Student: The target is a Uma2 family endonuclease from Streptomyces sioyaensis.

Target sequence: MIPLTAEHYPQEGRVWDALVRIWEDTEAPEGCMVEIVDGIVTVAPPRDVRQNVIVAELSRALYQQALPANRGAYQKLALAVPARHGLYVPNLVVAPDSVVRGAGRFIPAAAAELVVEVTSMTSAVHDRLHKPAGYASAGAPLYLLVDLWSPDGPTATLHGEPDHTRYRIQRPTRLGEPLHLPEPFSMVINTSVMCIS

Starting minibinder: MSSKGKLMFARIPVIEEGSEPDEFDEELREKRFEEAKEILENELGDDGFIIPFIQGPRFTLSDEEMEEIAEKLAEKHGFDEVSELELR

Co-folded model of the target and the binder:
């Protein structure tokens, strides 16, 4: 059975369309991020320099080691998880160029081959718990969390093998140590340059 | 649209100007976010919305900035009411 209207669903289709329209029209101050988290359109603070440096270094490393053909590392690219009423704007996304160039305001999170979040003090719980549940439920294969606020010091944790709302694999790497990305990247990223203190 | 509900906005977390970073309470932030979600789901229906503005230790939007964003949104979408929600 293929649903023709939102009226054949228990409110999910109508709610998502309305959320997206509100998200599109929320004119937040420059630098602020507008996202949809668990059905709530939110305005979040701007990212700081430390986060931006890490994103820049990751992007550089990815391109230097030759991303798979027809892929890009994108910043400020919104990823949709309609089934969980989520629309997230992670720090960095690797996705096929053809999907991104053909899209309007966002792409399906399932199309993202790598999603990267760098925590801030105010975002850490969302980045550790809520967002990975959304990304896993969409089937995004790899989620990299650079947790600058981890109790044991700055840590990059690679999440893989999505299963429902969880990733079955979680591989922590302390910043400063080599970060291994599996297929399709098959890369080792030098994170020593991300230790900016 | 003629049947639009209410638009509410709220600060999460509420941090006074000049507050030290250790006054930020991550557990309280999450509790307030869950409270906003409950109000949206149980009180406002499909036509209502709550827009939390996440505040950080070193980033605060003014009341005027939040109100302007909410009012523009309400005008564009035809919400019947715009108000601030005080989250506990």
């Amino acid at each position: 059975m293929i649903p023709l209207t939102a009226e054949h669903y228990p409110q999910e289709g109508r709610v998502w369309d309305a959320l997206v329209r509100i998200w599109e029209d929320t004119e937040a101050p420059e630098g602020c991020m507008v996202e949809i988290v668990d059905g709530i359109v939110t305005v979040a603070p701007p990212r700081d320099v430390r986060q931006n440096v890490i994103v820049a270094e990751l992007s550089r490393a990815l391109y230097q080691q030759a991303l798979p053909a027809n892929r890009g590392a994108y910043q400020k690219l919104a990823l949709a998880v309609p089934a969980r009423h989520g629309l997230y704007v992670p720090n960095l996304v690797v996705a096929p160029d053809s999907v991104v160039r053909g899209a309007g305001r966002f792409i399906p999170a399932a199309a993202a081959e790598l999603v990267v979040e760098v925590t801030s003090m105010t975002s850490a719980v969302h980045d550790r718990l809520h967002k990975p549940a959304g990304y896993a439920s969409a089937g995004a294969p790899l989620y990299l969390l650079v947790d600058l606020w981890s109790p044991d010091g700055p840590t990059a944790t690679l999440h893989g093998e999505p299963d429902h709302t969880r990733y079955r694999i979680q591989r922590p790497t302390r910043l400063g140590e080599p970060l291994h990305l599996p297929e399709p990247f098959s890369m080792v990223i030098n994170t020593s340059v991300m230790c900016i203190s | 649209m003629s049947s639009k509900g209410k638009l509410m906005f709220a600060r999460i977390p509420v941090i006074e100007e000049g507050s030290e970073p250790d006054e930020f309470d991550e557990e309280l932030r999450e509790k307030r976010f869950e409270e906003a979600k409950e109000i949206l789901e149980n009180e406002l229906g499909d036509d209502g919305f709550i827009i939390p503005f996440i505040q950080g230790p070193r980033f605060t939007l003014s009341d005027e900035e939040m109100e302007e964003i909410a009012e523009k949104l309400a005008e564009k979408h035809g919400f019947d009411e715009v108000s601030e929600l005080e989250l506990r």

Tutor: All the structures and effects we discuss are computed predictions, judged at the binding interface, rather than measurements.

Student: Is predicted binding gained or reduced with D46->P in the binder?

Tutor: Neither; it's about the same. D46 sits in a loop and only grazes the target's V15, and proline makes no lasting contact, so there seems to be little at stake. The starting design remains the current lead.

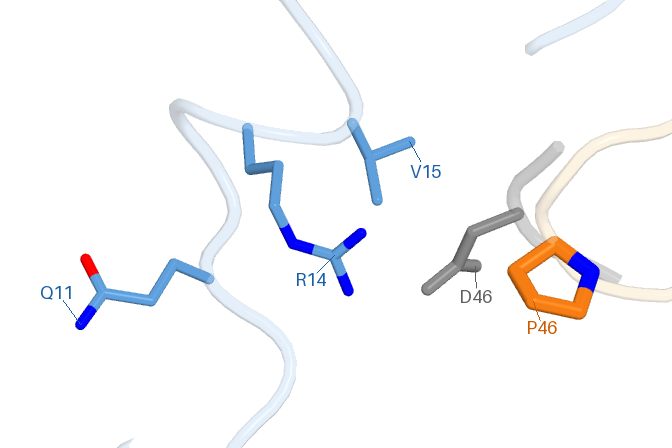
D46->P near the target's Q11, R14 and V15, with the old side chain gray, the new one orange and target residues blue. Here and below, any dashes link polar atoms that lie close in one sampled model; the text follows the consensus of the predictions, so the two can differ.

Student: Assess whether K37->Y damages binding to the target.

Tutor: It doesn't; predicted binding is stable. K37, in the binder's first helix, lies against the target's D38 and I40 and forms a salt bridge with D38. Tyrosine keeps only the I40 contact. The binder's E34 also stops sitting near the like-charged D38, which may offset the lost bridge. K37 stays.

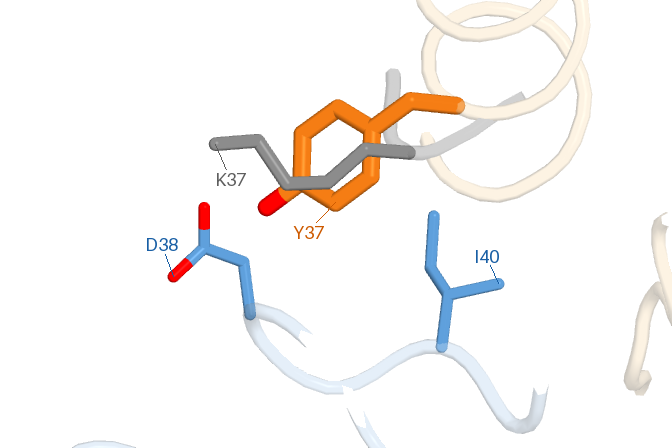
K37->Y with the target's D38 and I40.

Student: Say whether I54->M raises binding.

Tutor: It doesn't; modelled binding is flat. I54, on the binder's second strand, makes a backbone hydrogen bond with the target's V43 and rests against A44 and P45. Methionine keeps that bond and touches T42 and A44, apparently a fair exchange between similarly sized hydrophobic side chains. The current lead is unchanged.

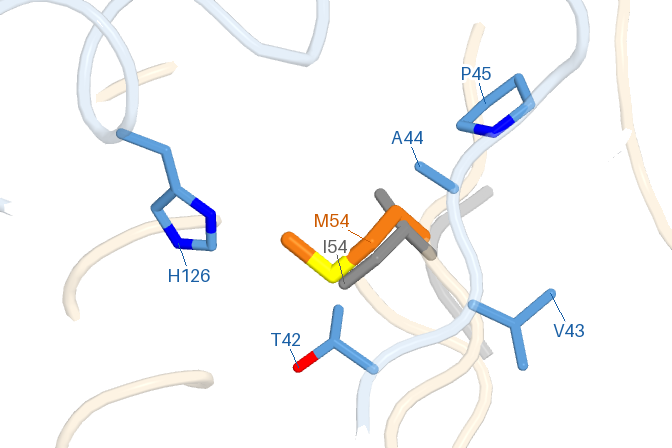
I54->M with the target's T42, V43, A44, P45 and H126.

Student: Will I51->R let the binder engage the target more strongly?

Tutor: No, less strongly, by prediction. I51, on the same strand, presses against the target's V41. Arginine finds no stable partner, the binder shifts position, and its R29 and L40 lose the target's H126 and I40, respectively. A long, charged side chain probably suits this nonpolar spot poorly, so I51 stays.

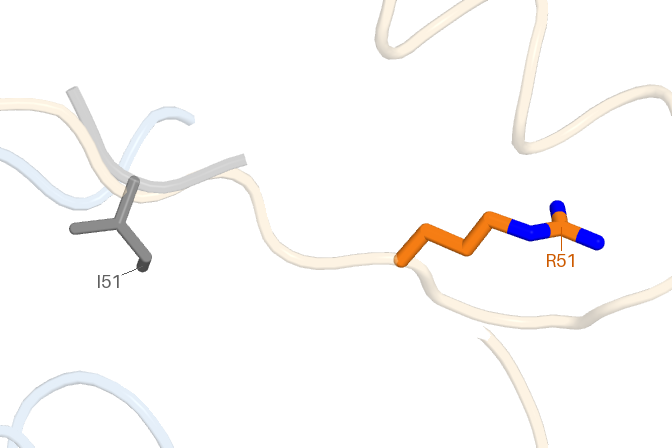
I51->R, with the old binder overlaid on the new pose and no target residue near enough to show.

Student: Any binding benefit from E30->R?

Tutor: No predicted benefit, and no harm. E30, in the first helix, touches the target's V125 and H130 and hydrogen-bonds to H130. Arginine gives these up, but the binder's L40 and G48 pick up contacts with the target's R14, which may compensate. The replacement isn't kept.

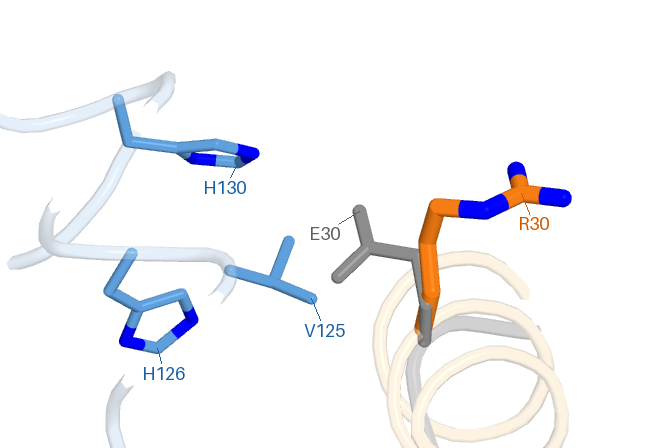
E30->R with the target's V125, H126 and H130.

Student: If F59->N were the only difference from the current lead, would binding remain the same?

Tutor: Yes, it is expected to stay about the same. From a binder loop, F59 covers the target's C32, P45 and P46, whereas asparagine just brushes the prolines. Losing that aromatic packing might seem costly, and the contacts don't explain why it isn't. F59 stays.

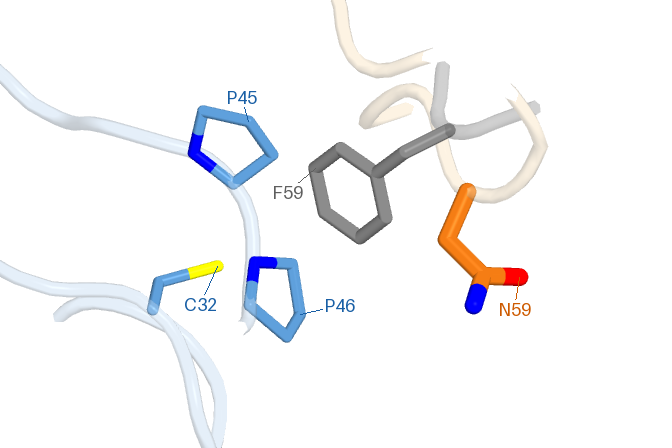
F59->N with the target's C32, P45 and P46.

Student: Is binding gained or reduced with I51->E?

Tutor: Reduced, the prediction says. Glutamate loses isoleucine's contact with the target's V41, the binder settles differently, and its F49 comes away from the target's A18 and L19. Both charges fare worse here, which suggests that the position needs nonpolar packing. We keep I51.

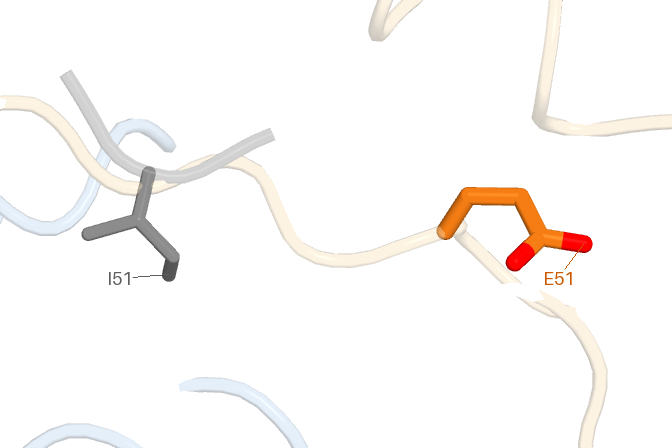
I51->E, with the old binder superimposed on the new pose and no target residue within drawing range.

Student: Assess whether I54->A damages binding.

Tutor: It does; predicted binding suffers badly. Alanine holds neither the packing against the target's A44 and P45 nor the backbone hydrogen bond with V43, and the binder's P52 loses the target's T42. Alanine has the same backbone groups, so the side chain's bulk probably helps seat the strand where it can bond. This variant is dropped.

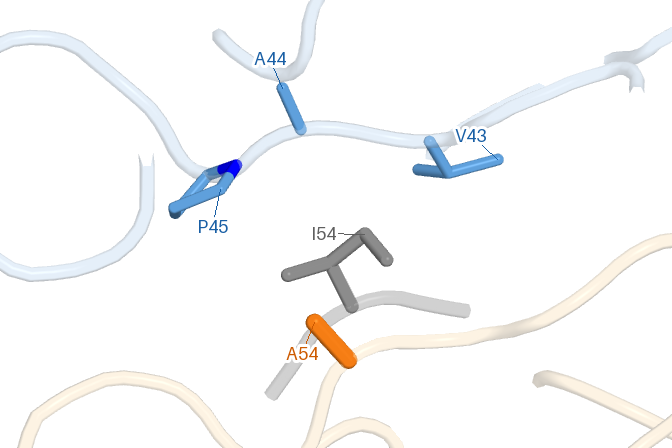
I54->A with the target's V43, A44 and P45.

Student: Say whether F24->M raises binding.

Tutor: It doesn't; computed binding is level. F24, in the loop before the first helix, leans on the target's M121 and T122. Methionine has no persistent contact, though the binder's P21 now reaches M121. The ring appears dispensable, but the current lead stands.

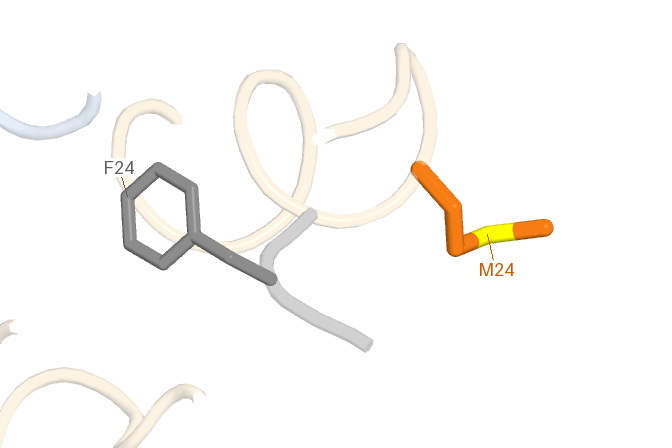
F24->M, with the old binder laid over the new pose and no target residue close enough to draw.

Student: Will F49->S let the binder engage the target more strongly?

Tutor: No, it is predicted to bind less strongly. F49, on the second strand, sits against A18, L19 and I22 on a target helix. Small, polar serine loses all of them, the pose moves, and the binder's I51 and P52 lose their packing on the target's V41, I40 and T42. The ring likely anchors the strand on this hydrophobic patch, and it stays.

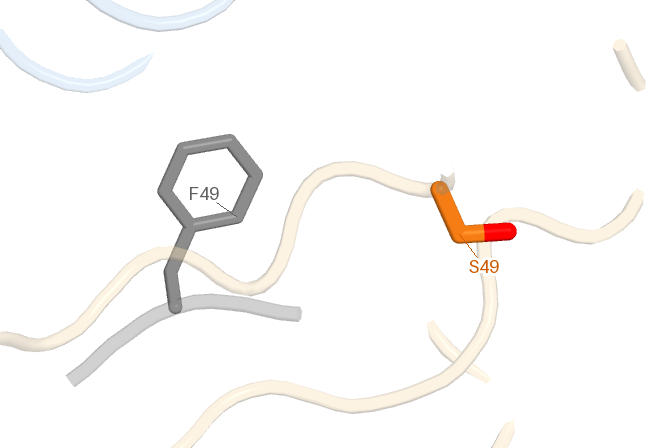
F49->S, with the old binder overlaid on the new pose and no target residue near enough to appear.

Student: Any binding benefit from F24->N?

Tutor: Neither benefit nor harm is predicted. Like methionine, asparagine lets go of the target's M121 and T122. The binder's R29 leaves the target's H126, bonds to the M121 backbone and packs against T122. Position 24 seems indifferent even to polarity, and we keep F24.

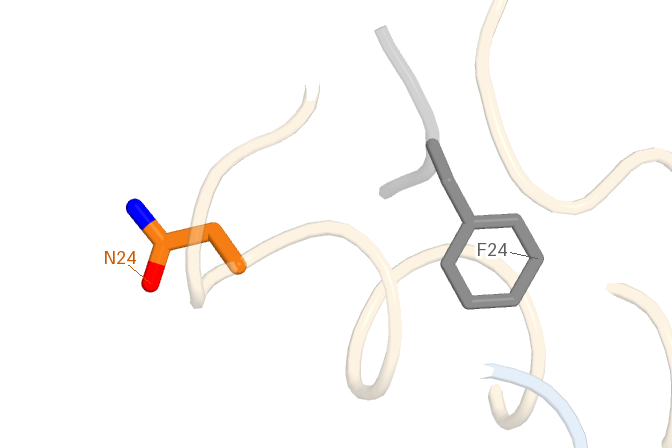
F24->N, with the old binder superimposed on the new pose and no target residue close enough to show.

Student: If I54->Y were the only difference from the current lead, would binding remain the same?

Tutor: No, predicted binding would increase. Tyrosine keeps the backbone bond with the target's V43, trades packing on A44 and P45 for T42 and H126, and hydrogen-bonds to H126. The binder's R29 loses its bonds to H126 and T122, while its F33 gains the target's H130. A ring tipped with a hydroxyl plausibly suits a histidine, offering both a flat surface and a polar partner. This variant becomes the current lead.

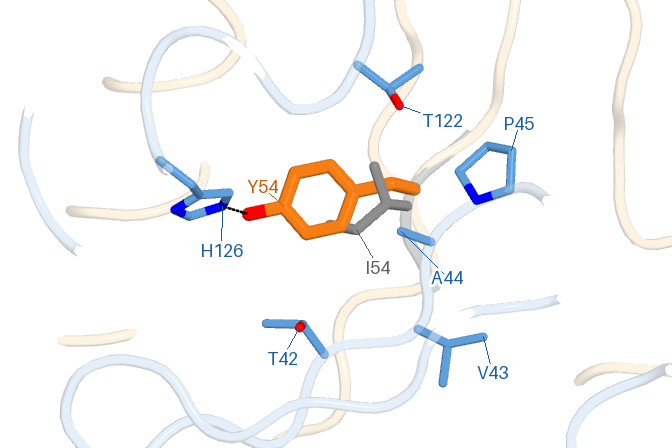
I54->Y with the target's T42, V43, A44, P45, T122 and H126.

Student: On that background, is binding gained or reduced with G56->E?

Tutor: Neither; the prediction hardly moves. G56, in the loop after the second strand, skims the target's P45 and T122. Glutamate rests on P45, and the binder's R29 regains its bond to the target's H126. The new charge has no salt-bridge partner, which may be why the added contact brings no gain. G56 stays.

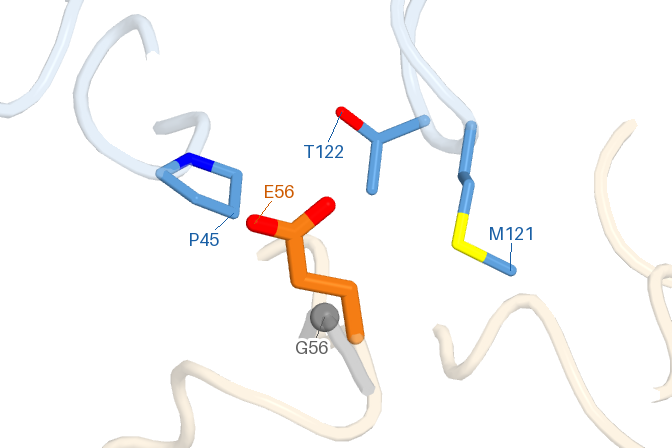
G56->E with the target's P45, M121 and T122.

Student: Assess whether Y54->W damages binding.

Tutor: It does; modelled binding falls sharply. Tryptophan keeps the backbone bond with the target's V43 and touches T42, V43, A44 and H126, but the hydrogen bond to H126 goes, as does the contact between the binder's F33 and the target's H130. The missing bond may not be the whole story, since isoleucine and methionine manage without it. Perhaps the larger ring fits awkwardly despite touching more. Y54 stays.

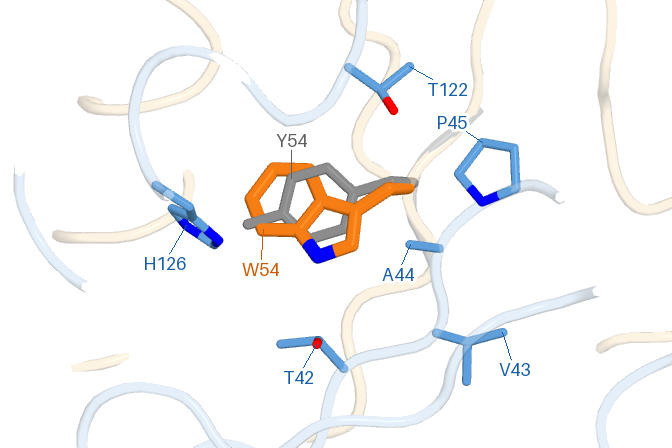
Y54->W with the target's T42, V43, A44, P45, T122 and H126.

Student: Say whether P52->A raises binding.

Tutor: It does, according to the prediction. P52, in the second strand, packs against the target's I40 and T42 and shares a backbone hydrogen bond with V43. Alanine sheds the packing but bonds to the backbones of both V41 and V43, while the binder's I50 gains contact with I40. Proline has no backbone NH to donate, so restoring one probably improves the pairing between strands. This is the new current lead, carrying Y54 and A52.

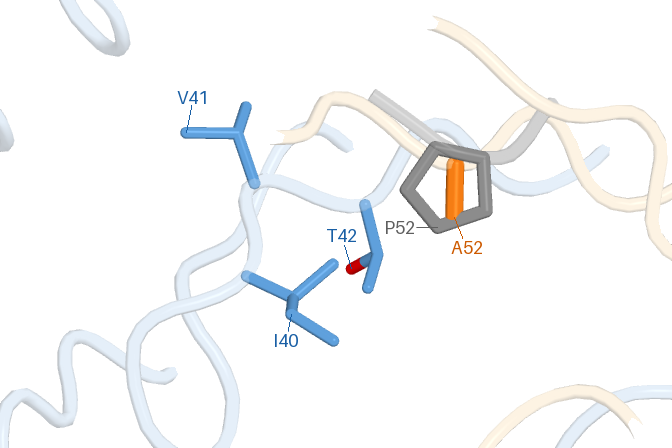
P52->A with the target's I40, V41 and T42.

Student: Will F24->L let the binder engage the target more strongly?

Tutor: No, about as strongly, by prediction. In the current lead, F24 touches only the target's M121, and leucine doesn't hold that contact. As with methionine and asparagine, the loss seems to matter little. F24 stays.

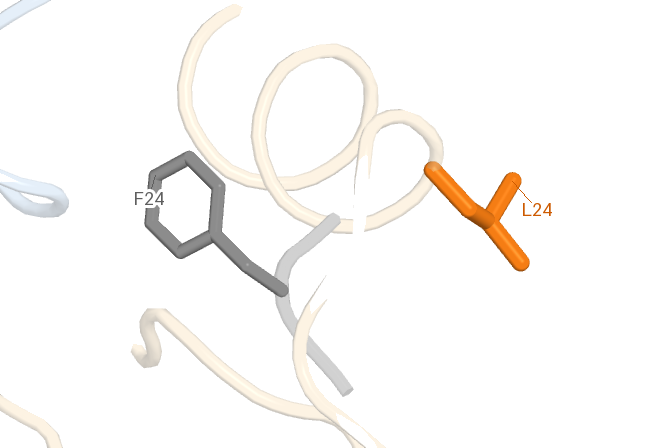
F24->L, with the old binder laid over the new pose and no target residue near enough to draw.

Student: Which design comes out best overall?

Tutor: The one with P52->A/I54->Y. It is predicted to bind better than the starting design, and its interface is modelled with confidence.

Final sequence: MSSKGKLMFARIPVIEEGSEPDEFDEELREKRFEEAKEILENELGDDGFIIAFYQGPRFTLSDEEMEEIAEKLAEKHGFDEVSELELR

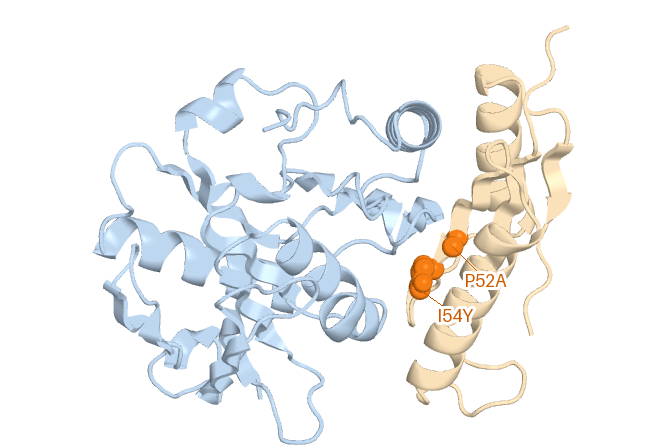
The whole final complex, with the target pale blue, the binder pale orange and the side chains changed by P52->A/I54->Y as orange spheres.

Student: So what does this target want from a binder?

Tutor: The predictions favor a binder strand that pairs with the target's backbone at V41 and V43, held in place by well-fitted side chains. On that strand they favor a large hydrophobic residue like F49 against the target's A18, L19 and I22, and a nonpolar one like I51 against V41. At binder position 52 they prefer alanine, with its free backbone NH, to proline. At 54 they prefer tyrosine, which packs against the target's T42 and H126 and hydrogen-bonds to H126.

Binder positions 24, 30, 37, 46, 56 and 59 tolerate the replacements tried, without predicted gain. The binder's F33 and its second helix also touch the target, but they are never varied, so their importance is untested. The choices the predictions argue against are serine at 49, either charge at 51, and a residue as small as alanine or as bulky as tryptophan at 54.